Mutating a nanobody against an archaeal cyclophilin-like domain

The surface covered by the starting nanobody was a patch of beta strands beside a short helical stretch, where an isoleucine and a tyrosine lay close to serine hydroxyls and exposed backbone. It belongs to the target, a cyclophilin TM1367-like domain-containing protein from a Thermoproteota archaeon. All structures and outcomes described here were computed, and none came from an assay.

Target sequence: MLEGVGEYTIKMRTKSGTIKILLTRHLSPITVERLHKSVPLSGLTIKTKDLLYISVNLEGRLERPLRRLKKGQLAFSPANKSIIIALEDLDIDFPVTPLGEVIEGMEVLTSLGTGEKVVLFN

Starting nanobody: EVQLVESGGGLVQPGGSLRLSCTTSTSILPSFNMGWYRQAPGKQRELVASITTDGRADYADSMKGRFTISRDNARNTVFLEMNNLTTEDTAVYYCNAKLPGSRTSSVDYWGQGTQVTVSS

Residues are numbered sequentially along each chain, without an antibody numbering scheme. All mutations were in the nanobody. Each variant was built on and compared with the best design so far, called the template.

1. The first mutation was T to Y at position 53, in CDR2, where the threonine lay against target A79 and hydrogen-bonded to its backbone. It was predicted to be deleterious. The variant could not be placed reliably on the target, so its contacts were unknown. Tyrosine keeps a hydroxyl but holds it much farther out, which probably did not suit such a close approach to the helix.

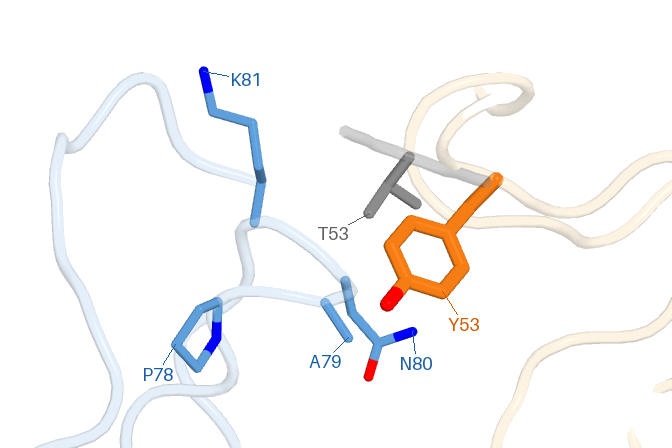
T to Y at position 53 near target P78, A79, N80 and K81, with the old side chain gray, the new one orange and target residues blue. Throughout, dashed lines are the polar contacts of just the one model drawn; the description keeps to bonds found in a majority of the models.

2. The same threonine, with its bond to target A79, was next mutated from T to Q at position 53. The prediction was again deleterious, with no dependable binding arrangement. Glutamine can form hydrogen bonds too, so polarity alone seemed insufficient, and threonine's short reach may have mattered.

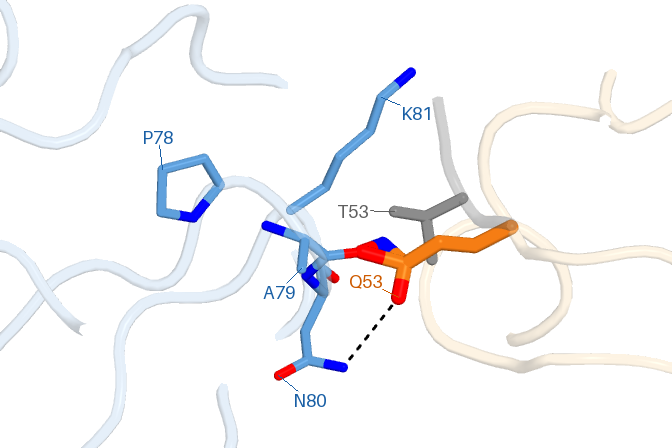
T to Q at position 53, with target residues P78 to K81.

3. This variant combined T to M at position 53 with S to K at position 102. T53 had bonded to target A79, while S102, in CDR3, had no lasting contact. Together they were predicted to be deleterious, and the complex was left uncertain. The two effects could not be separated, although methionine fitted the pattern of longer side chains faring poorly at position 53.

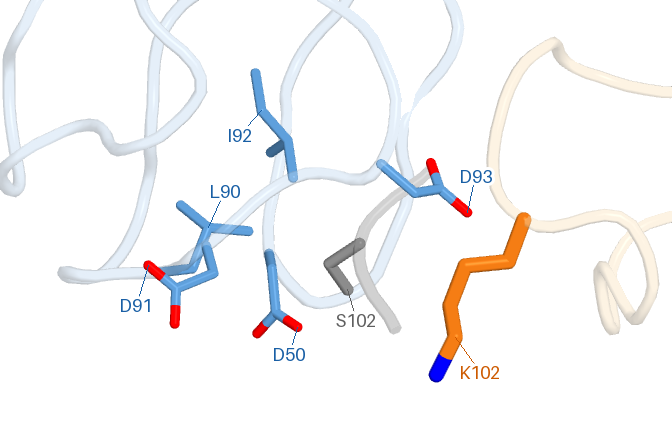
S to K at position 102, with the variant laid onto the earlier design's pose, near target D50 and L90 to D93.

4. In CDR3, L to S at position 99 replaced a leucine that rested on target I46 and Y53. This was predicted to be deleterious, and no trustworthy placement emerged. A small, polar serine would probably leave those hydrophobic side chains poorly covered.

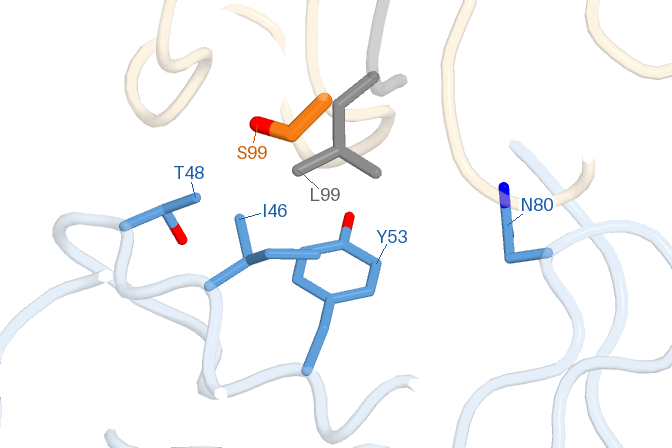
L to S at position 99, with target I46, T48, Y53 and N80.

5. V to F at position 107 changed a CDR3 valine that sat against target T48. The predicted effect was deleterious. Without a reliable model of the complex the cause was unclear, but the ring may have been too large for the space.

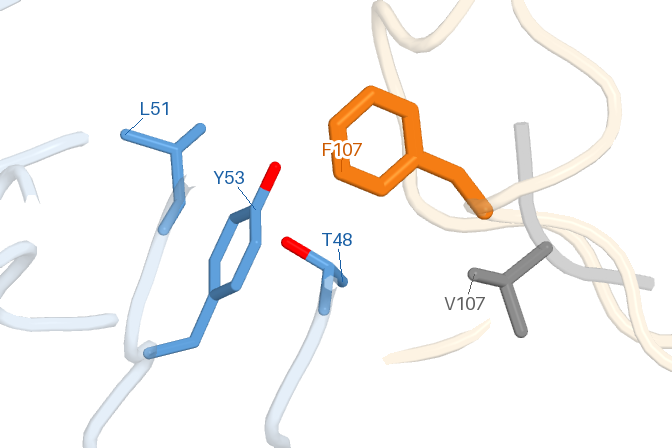
V to F at position 107, near target T48, L51 and Y53.

6. The next mutation was S to L at position 31, in CDR1. The serine hydrogen-bonded to target S55, S82 and the N80 backbone, and its own backbone also bonded to N80. Leucine was predicted to be deleterious and gave no convincing complex. It likely removed the hydroxyl from this polar network while crowding the partners left behind.

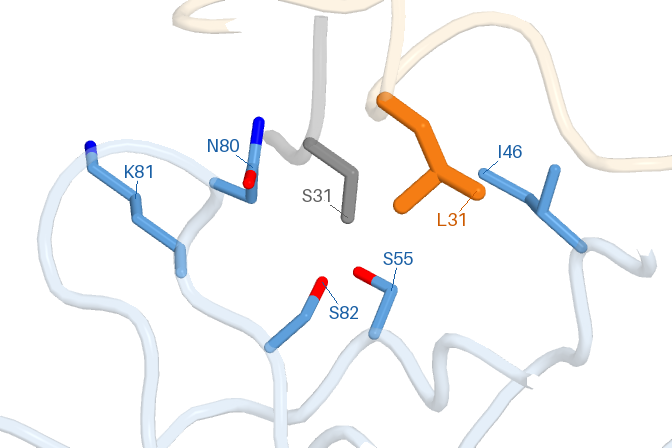
S to L at position 31, among target I46, S55, N80, K81 and S82.

7. P to R at position 30 replaced a CDR1 proline that only grazed target N80 and K81. The mutation was predicted to be beneficial, and the variant became the template. R30 hydrogen-bonded to the backbone of target S55 and V56 and to the S55 side chain, and it lay along V56. Arginine's length and hydrogen-bond donors plausibly let it use a stretch that proline could not reach.

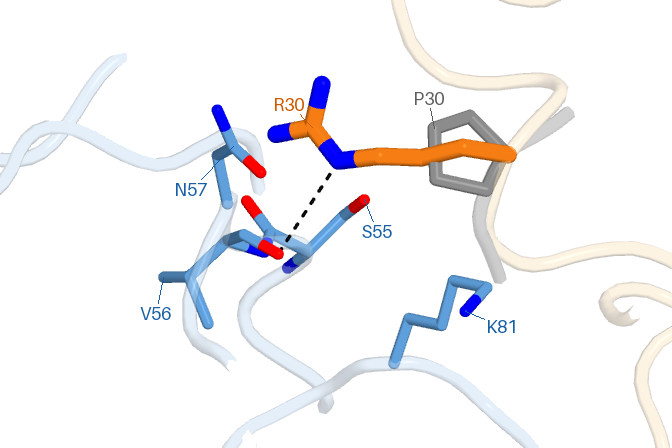
P to R at position 30, with target S55, V56, N57 and K81.

8. R to F at position 30 then exchanged that arginine, with its bonds to target S55 and V56, for an aromatic ring. The result was predicted to be strongly deleterious, and the binding arrangement became uncertain. Hydrophobic bulk apparently could not substitute for a flexible chain with a polar tip.

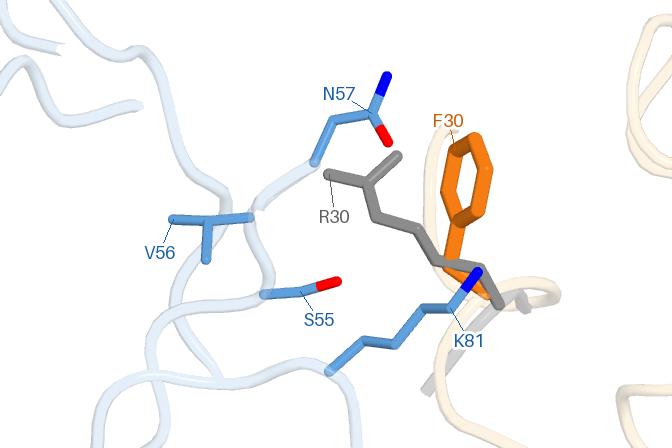
R to F at position 30, beside target S55, V56, N57 and K81.

9. T to K at position 26 altered a CDR1 residue with no steady hold on the target. It was predicted to be beneficial and was carried forward. K26 formed a hydrogen bond to the backbone of target G115, while nanobody I28 lost its contact with target I46. The long lysine probably extended the interface to a backbone carbonyl beyond threonine's reach.

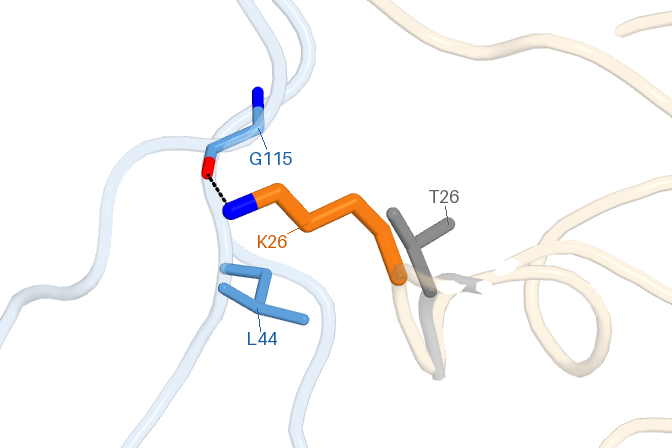
T to K at position 26, near target L44 and G115.

10. This variant paired I to F at position 28, in CDR1, with R to I at position 56, in CDR2. I28 touched target L44, and R56 made no stable contact. The pair was predicted to be beneficial, and both mutations entered the template. F28 spread across target L44, I46 and T114, I56 remained without a steady partner, and nanobody D54 gained a salt bridge to target K81. The ring may have covered the hydrophobic patch more fully, and removing the arginine may have freed D54, but neither mutation was tried alone.

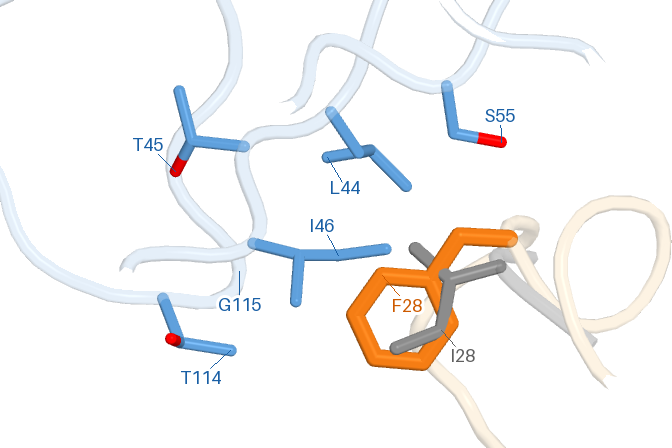
I to F at position 28, with target L44, T45, I46, S55, T114 and G115.

11. S to E at position 31 came with P to H at position 100. In the template, S31 bonded to target S55, S82 and the backbone of N80 and K81, and the P100 backbone in CDR3 now bonded to target N80. The combination was predicted to be strongly deleterious. E31 merely leaned on S55, while H100 made a backbone bond to target Y53 and touched F94. Some contacts appeared elsewhere, including a bond from nanobody S102 to target D50, but K26, F28 and R30 lost their packing against target G115, T114 and V56, respectively. Losing the serine network was a plausible cause, though the histidine may have contributed.

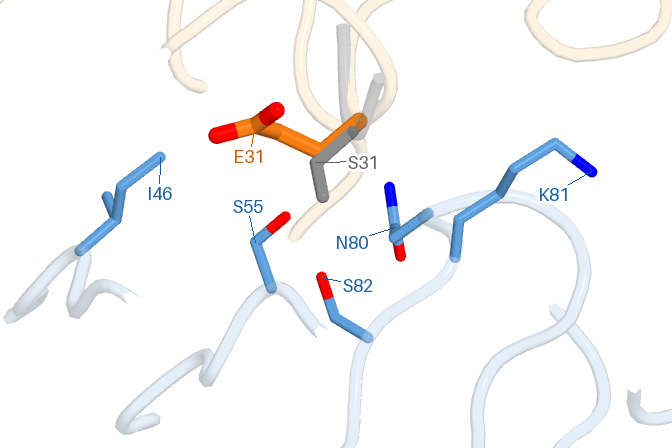
S to E at position 31, among target I46, S55, N80, K81 and S82.

12. R to E at position 30 was combined with S to L at position 105. By now R30 lay against target V56 and N57, and S105 in CDR3 only brushed target T48. A strongly deleterious effect was predicted, with no reliable complex to inspect. Glutamate reverses the charge and lacks arginine's donors, which may have hurt, but the leucine's share was unknown.

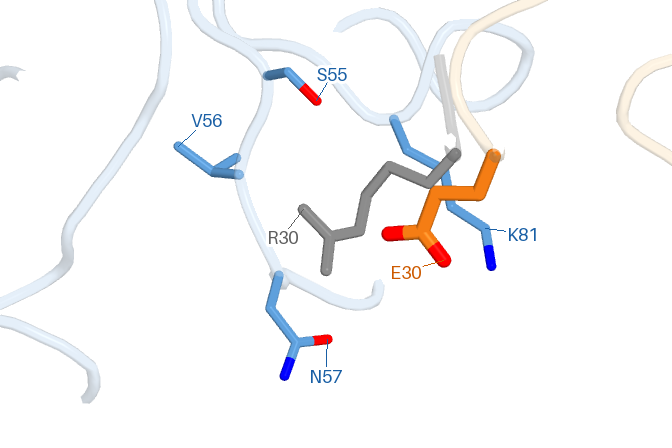
R to E at position 30, with target S55, V56, N57 and K81.

13. G to I at position 101 added a side chain where CDR3 lightly touched target D93 and F94. This was predicted to be highly deleterious. I101 settled against target T48, while nanobody P100 traded its backbone bond to target N80 for one to Y53 and met F94. The loop seemed to have rearranged, perhaps because it needed glycine's small size or backbone freedom.

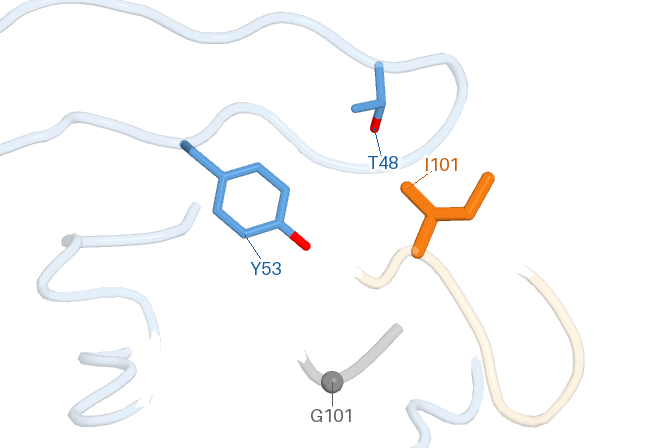
G to I at position 101, with the old binder laid onto the new pose, near target T48 and Y53.

14. F to Y at position 32 added a hydroxyl to a CDR1 ring that rested on target I46. The mutation was predicted to be strongly deleterious. Y32 still touched I46, but nanobody F28 lost target T114, and nanobody R103 lost its backbone bond to target D93. The hydroxyl may have nudged both loops, although the contacts did not fully explain so large an effect.

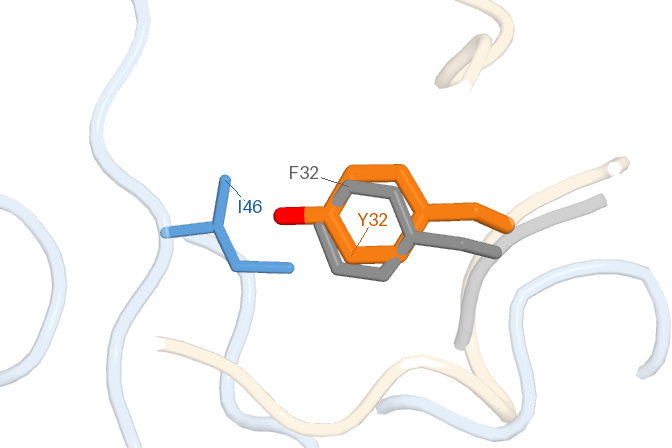
F to Y at position 32, beside target I46.

15. F to R at position 28 replaced the ring covering target L44, I46 and T114. It was predicted to be deleterious. R28 turned toward target S55 and V56 and bonded to the backbone of S42 and S55. Nanobody R30 gained a salt bridge to target E59 but left V56, and K26 lost its hold on target G115. The new polar contacts apparently did not repay uncovering the hydrophobic patch and disturbing the neighbors.

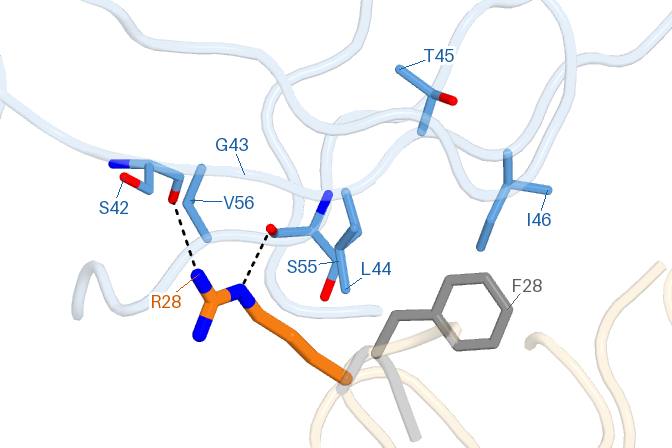
F to R at position 28, with target S42 to I46, S55 and V56.

16. F to Y at position 28 was paired with S to H at position 31, altering both the ring on target L44, I46 and T114 and the serine bonded to target S55, S82, N80 and K81. The predicted outcome was strongly deleterious, and the nanobody had no dependable placement. Histidine may have crowded the serine's site, or the hydroxyl may have suited the hydrophobic patch poorly; the variant could not distinguish these.

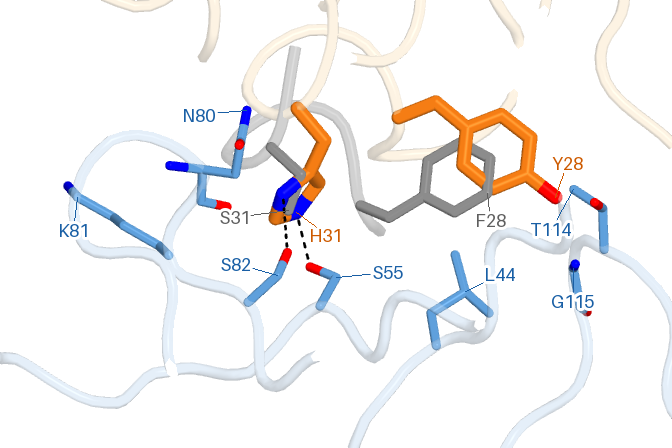
F to Y at position 28 and S to H at position 31, with target L44, S55, N80 to S82, T114 and G115.

The best design overall was variant 10, carrying T to K at position 26, I to F at position 28, P to R at position 30 and R to I at position 56. It was predicted to be far better than the starting nanobody, and its interface was modelled with confidence.

Final nanobody: EVQLVESGGGLVQPGGSLRLSCTTSKSFLRSFNMGWYRQAPGKQRELVASITTDGIADYADSMKGRFTISRDNARNTVFLEMNNLTTEDTAVYYCNAKLPGSRTSSVDYWGQGTQVTVSS

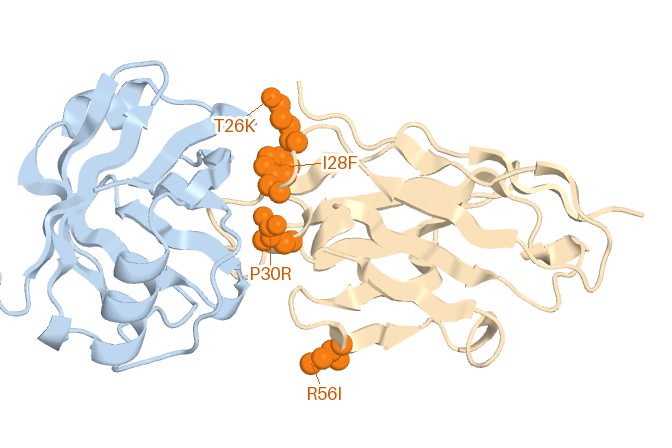
The whole final complex, with the target pale blue, the nanobody pale orange and side chains that differ from the start as orange spheres.

For this target, the predictions favored hydrophobic cover over L44, I46 and Y53, supplied by nanobody F28, F32 and L99. They favored short hydroxyl side chains at close polar sites, with nanobody S31 at target S55 and S82 and nanobody T53 at target A79. Around these, they favored long, basic side chains, with K26 reaching target G115 and R30 lying along target V56 and N57. Salt bridges from nanobody D54 to target K81 and from nanobody R103 to target D93 also featured in the final model, though neither was tested directly.

The predictions argued against larger side chains at nanobody positions 31, 53, 101 and 107, and against phenylalanine at position 30. They also disfavored arginine at 28, tyrosine at 32 and serine at 99, all of which put polar groups where nonpolar side chains had covered the target. New contacts were not enough in themselves, as variants that gained them while disturbing established ones were predicted to be deleterious.